# Fitting a nanobody to an eL8/eL30/eS12/Gadd45 domain

How do you grip a patch of protein where greasy side chains sit among charges and bare backbone? Our target, a ribosomal protein eL8/eL30/eS12/Gadd45 domain-containing protein, poses that problem. A helix offers methionine and leucine, a loop offers proline and phenylalanine, and polar groups lie close by. A binder has to cover the hydrocarbon without stranding those polar groups away from water or a partner.

Here is the target: MSDLNKLIKAKVKEGKVIMGYGEVLKLLKTQKLKKVVYANNLPADKIKMIEHNSKISKTDIEEYQGNGMDLGLVCGKPFSVGVIAIKGSEK

Here is the starting nanobody: QVQLQESGGGLVQAGGSLRLSCAASGRTFSITIMGWFRKAPGKEREFVAAINLRDGRTYYADSVKGRFAFSRDNAKNTVYLQMNSLKPEDTAVYYCVAVRKLSDDDDDYDIEVYWGQGTQVTVSS

Numbering runs sequentially along each chain, without an antibody scheme. All structures and outcomes here are computed predictions, and real binding may differ.

At the start, the binder's F47 and Y59 rest on the target's helix at L73. Binder residues F37, V97, V99 and V113 gather around target P78, while I33, I111 and V113 meet target F79. We compare each design with the best so far, called the reference, and every mutation is in the binder.

## D106S and D108T

We begin with D106S and D108T in CDR3, which are expected to leave affinity about the same. Neither aspartate has a steady partner on the target. S106 also finds none, and although T108 reaches target F79, the added contact brings no evident benefit. The starting design remains the reference.

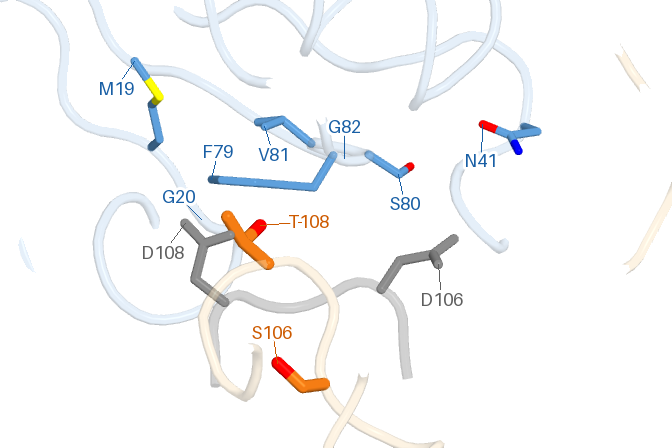
D108T and D106S are shown near target G20, F79 and V81, with old side chains gray, new ones orange and target residues blue. Here and below, any dashes link polar atoms that lie close in one sampled model; the description keeps to bonds found in a majority of the models.

## D106N

With D106N alone, predicted affinity is again essentially unchanged. Neither the acid nor the neutral amide holds a contact with the target, which suggests that this charge matters little here. We keep the reference.

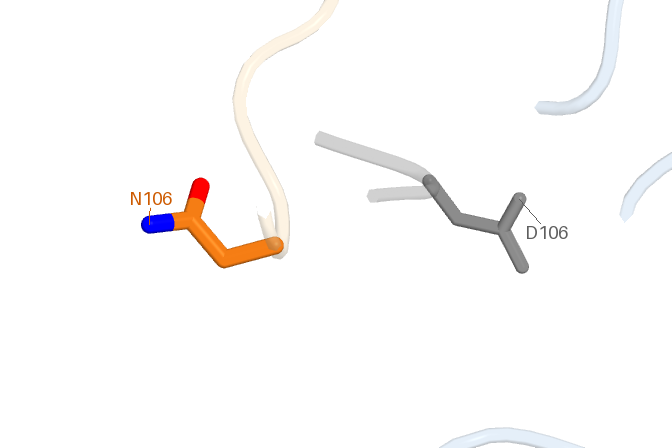
D106N is shown with the old binder laid onto the new pose, and no target residue close enough to draw.

## I33Y and R57T

Pairing I33Y in CDR1 with R57T in CDR2 is expected to reduce affinity sharply. In the reference, I33 lies against target M69 and F79, while R57 only grazes target N67. The new design cannot be placed reliably on the target, so we have no new contacts to read. A tyrosine may be too bulky between helix and loop, but we cannot separate the two mutations.

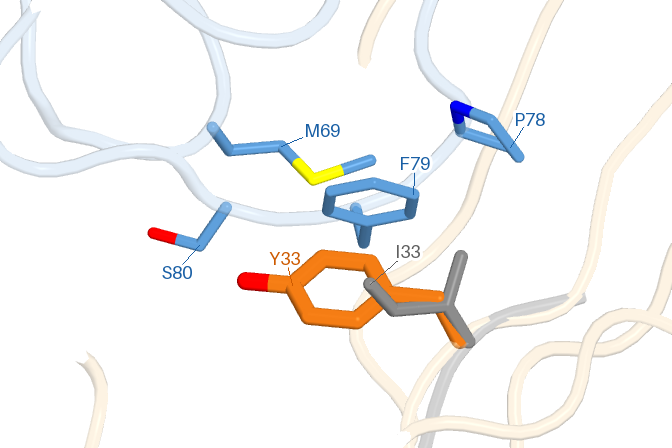
I33Y is laid onto the earlier design's pose, beside target M69, P78 and F79.

## V97F, V99I and D107I

Three CDR3 mutations, V97F, V99I and D107I, bring a large expected reduction in affinity. Both valines sit against target P78, and D107 touches target Y21 while forming a salt bridge with K46. No dependable complex emerges. Isoleucine cannot make that salt bridge, and the larger side chains could crowd the proline, so either may contribute.

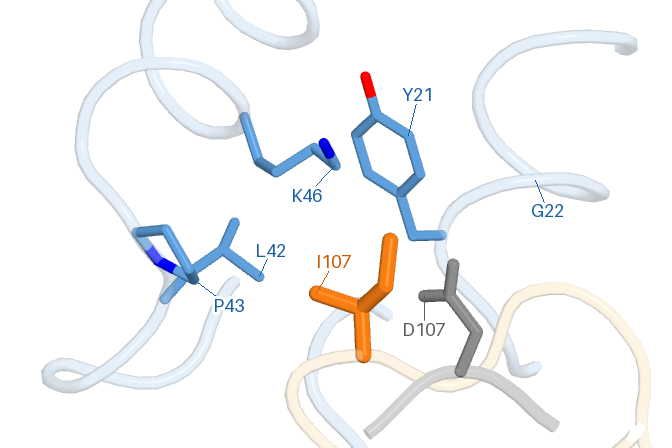
D107I appears with target Y21, P43 and K46.

## A50V

The CDR2 mutation A50V is expected to enhance affinity. Alanine only brushes target M69, whereas valine settles against target L73, and the binder's F37 gains a contact with target G76. Here we can credit a single mutation, whose two extra methyl groups probably fill a hydrophobic gap beside the helix. This design becomes the reference.

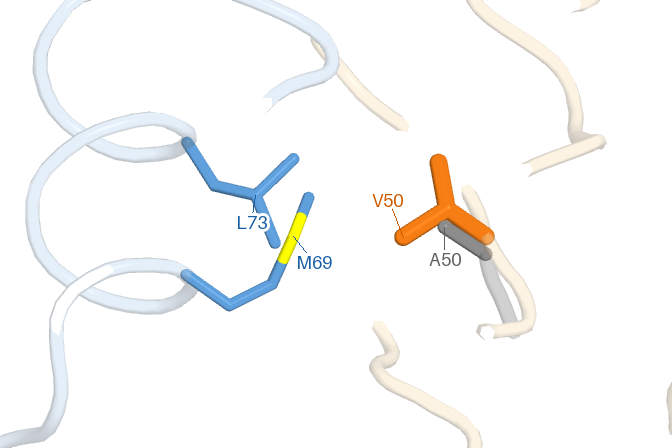
A50V is drawn beside target M69 and L73.

## V50I, Y59S and V99I

Next come V50I, Y59S and V99I, together expected to reduce affinity greatly. In the reference, CDR2's Y59 hydrogen-bonds to target N67 and lies across M69, D70 and L73, while V50 and V99 meet target L73 and P78 respectively. The variant's placement is uncertain. Serine is probably too short to do the tyrosine's work, though the two isoleucines might also fit poorly.

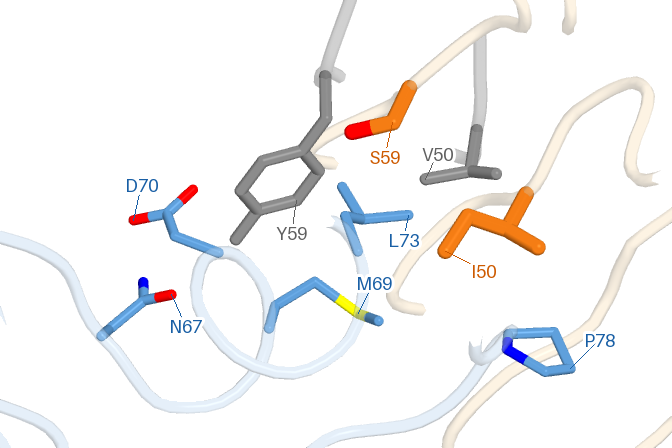
Y59S and V50I are shown with target N67, M69, D70 and L73.

## Y59N

Y59N on its own is expected to reduce affinity. Asparagine keeps the contact with target L73 but loses M69, D70 and the hydrogen bond to N67. Being able to hydrogen-bond is apparently not enough: tyrosine also supplies reach and a broad face to lay on the helix. Y59 stays.

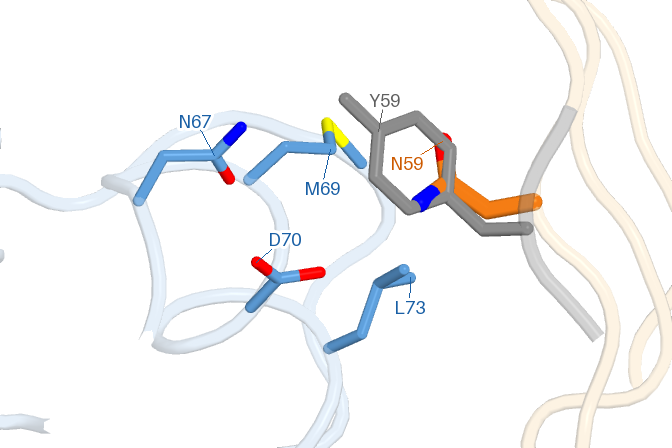
Y59N is drawn against target N67, M69, D70 and L73.

## T58I and I111V

Combining T58I in CDR2 with I111V in CDR3 is expected to enhance affinity. Position 58 has no lasting target contact before or after, and position 111 touches target F79 either way. The gains appear at the binder's Y109, which now meets target G20 and V81 and hydrogen-bonds to the backbone of G82. Perhaps the smaller valine lets CDR3 settle differently, although neither mutation is tested alone. Both enter the reference.

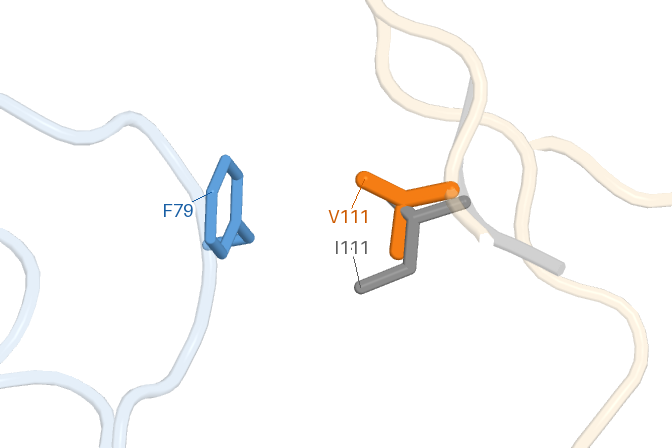
I111V is shown next to target F79.

## V97I, V99P and D106E

For V97I, V99P and D106E, the prediction is a steep reduction in affinity. I97 and P99 still touch target P78, and P99 adds F79. E106 gives up only the aspartate's glancing contacts with target N41, S80 and G82. These contacts do not explain so large a loss. Proline restricts the backbone and removes an amide hydrogen, so a strained CDR3 is one possibility.

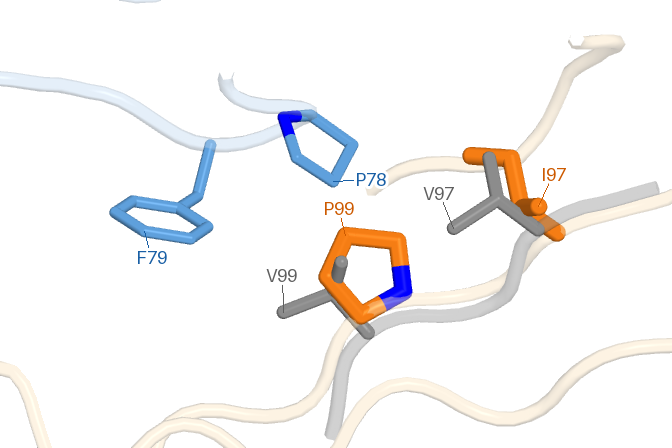
V99P and V97I appear beside target P78 and F79.

## Y59S and V99G

A design carrying Y59S and V99G is expected to reduce affinity substantially. It removes both the ring that spans the target's helix and a side chain that meets target P78, and it yields no trustworthy binding arrangement. Thinning two parts of the interface at once is a plausible cause, and glycine may loosen CDR3 as well.

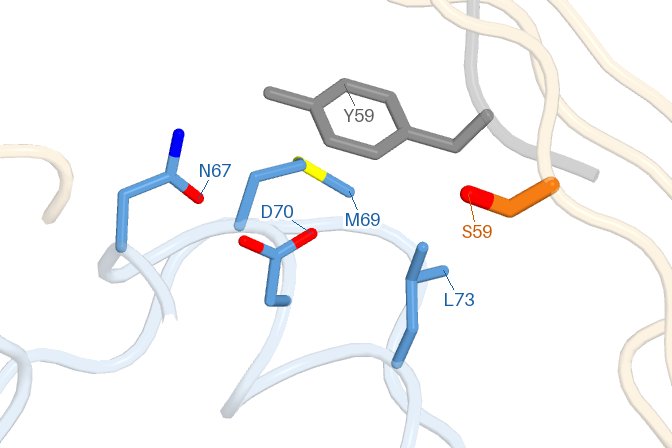
Y59S is shown with target N67, M69, D70 and L73.

## Y59L and D106T

When Y59L comes with D106T, expected affinity is strongly reduced. Leucine only skims target M69 and L73 and cannot hydrogen-bond to N67. T106 brushes target K46 in place of N41, S80 and G82. Elsewhere, the binder's D107 loses its salt bridge to target K46, and Y109 its hydrogen bond to target G82. Hydrophobicity alone seems a poor substitute for tyrosine, though D106T may share the blame.

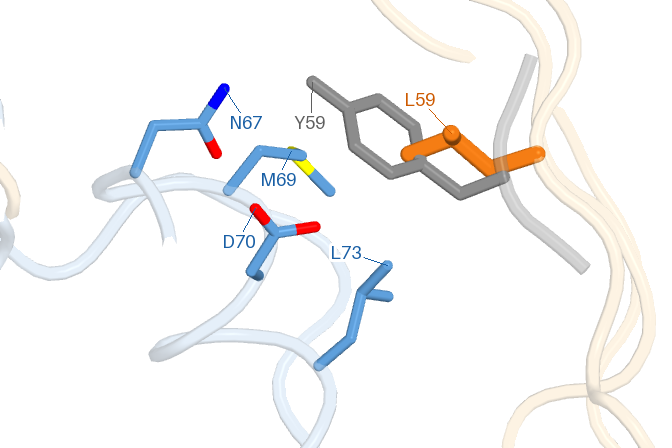
Y59L is drawn near target N67, M69, D70 and L73.

## V97Y and D107F

V97Y together with D107F is expected to reduce affinity by a wide margin. One aromatic ring replaces the valine at target P78, and another replaces the aspartate that touches target Y21 and pairs with K46. With no reliable structure for this complex, we can only suspect crowding, the missing charge, or both.

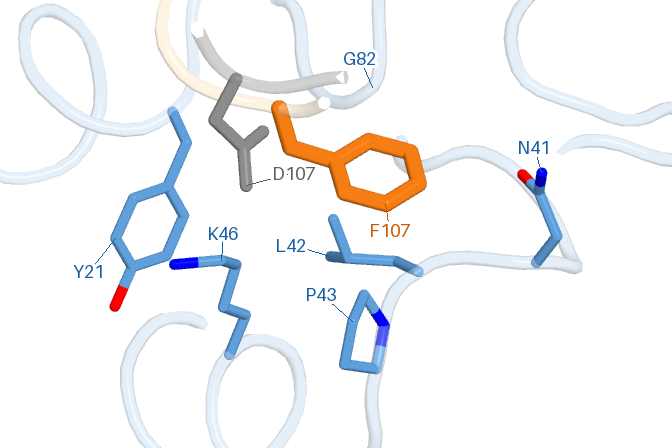
D107F appears among target Y21, N41, P43 and K46.

## I33T, D106Y and Y109I

Now take I33T, D106Y and Y109I, a combination expected to enhance affinity. Position 33 trades its packing against target M69 and F79 for a hydrogen bond to the backbone of P78. I109 keeps target G20 and F79 and adds M19, giving up V81 and the bond to G82. Y106 has no steady partner, where aspartate had only faint ones.

A small hydroxyl-bearing side chain may suit the loop's backbone, and isoleucine the hydrophobic surface by the methionine, but we cannot divide the credit. All three mutations join the reference.

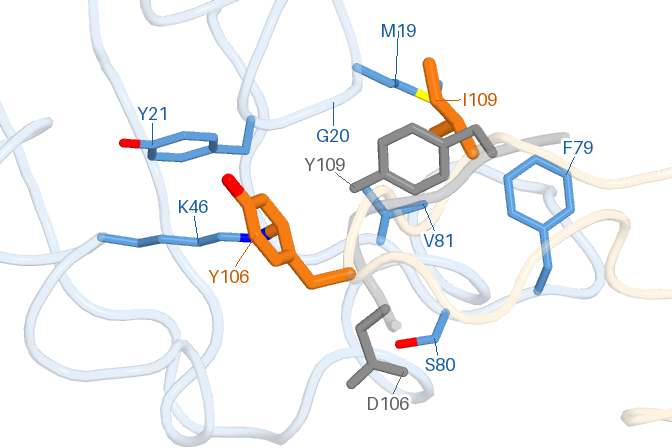
Y109I and D106Y are shown with target M19, G20, F79 and V81.

## V50A, Y106D and I109V

Affinity is expected to fall with V50A, Y106D and I109V. A50 loses target L73 and merely grazes M69, while D106 picks up a faint contact with target S80. V109 keeps target M19 and F79 but exchanges G20 for V81. A new hydrogen bond from the binder's D108 to the backbone of target G22 does not compensate. The result agrees with valine's earlier advantage at position 50, though the other mutations may matter too.

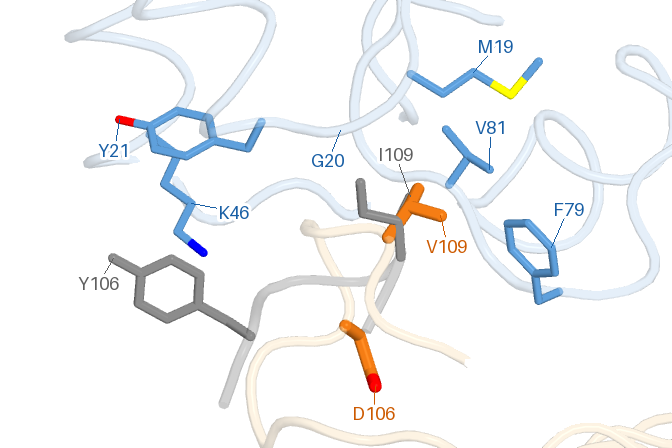
I109V and Y106D are drawn near target M19, G20, F79 and V81.

## Y59H, V99R and Y106E

The set Y59H, V99R and Y106E is expected to reduce affinity severely. In the reference, Y59 engages target N67, M69 and L73, V99 touches target P78, and Y106 has no stable contact. The variant finds no convincing position on the target. Histidine may lack tyrosine's reach, and arginine would bring length and charge to a nonpolar contact.

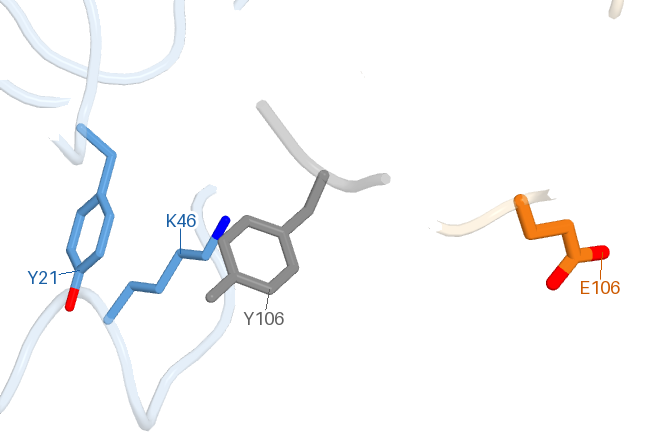
Y106E is laid onto the earlier design's pose, near target Y21 and K46.

## V113W

In CDR3, V113W is expected to reduce affinity. Tryptophan keeps valine's contacts with target P78 and F79 and adds K77, so the contacts alone do not account for the loss. Its bulk may disturb the fit of neighbouring side chains around the loop. The reference keeps V113.

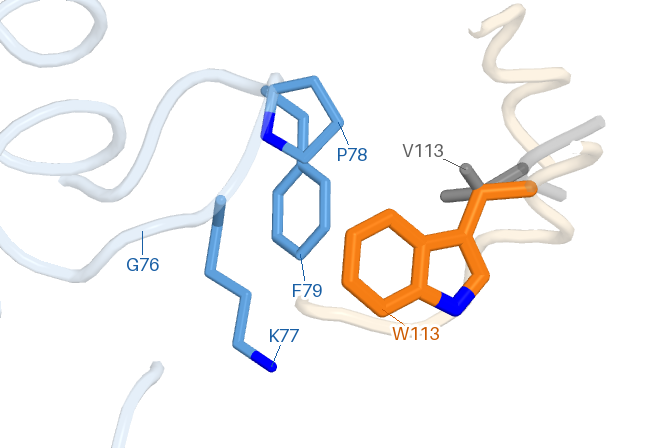
V113W is shown beside target G76, K77, P78 and F79.

## The resulting design

The best design overall carries I33T, A50V, T58I, D106Y, Y109I and I111V. Together they are expected to enhance affinity greatly over the start, and the interface is predicted with confidence.

Its sequence is: QVQLQESGGGLVQAGGSLRLSCAASGRTFSITTMGWFRKAPGKEREFVAVINLRDGRIYYADSVKGRFAFSRDNAKNTVYLQMNSLKPEDTAVYYCVAVRKLSDDYDDIDVEVYWGQGTQVTVSS

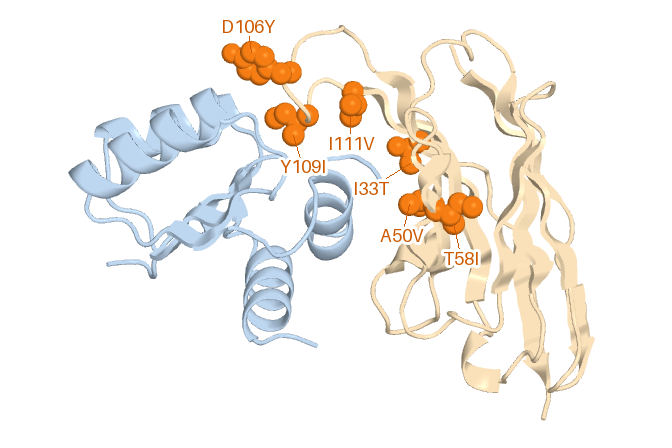
The whole final complex is shown with the target pale blue, the binder pale orange and the side chains that differ from the start as orange spheres.

## What this target wants

Along the target's helix, the predictions favor a tyrosine at binder position 59, covering target M69 and L73 while hydrogen-bonding to N67. They prefer valine to alanine at position 50, where it joins the binder's F47 against target L73. Single mutations support both preferences.

Around target P78 and F79, they favor compact aliphatic side chains: the binder's V97, V99, V111 and V113, with I109 extending to target M19 and G20. The binder's T33 adds a hydrogen bond to the loop's backbone, although the choices at 33, 109 and 111 are supported only in combinations. From the framework, F37 covers target G76 and P78, and E44 forms a salt bridge with target K13. Binder positions 58 and 106 make no steady contact in the best design.

The predictions argue against replacing Y59 or putting tryptophan at 113. Every design that alters V97 or V99 also fares far worse, as does the one with tyrosine at 33, always alongside other mutations. What they favor at this loop is a close fit from modest side chains, since extra bulk can add a contact and still lower predicted affinity.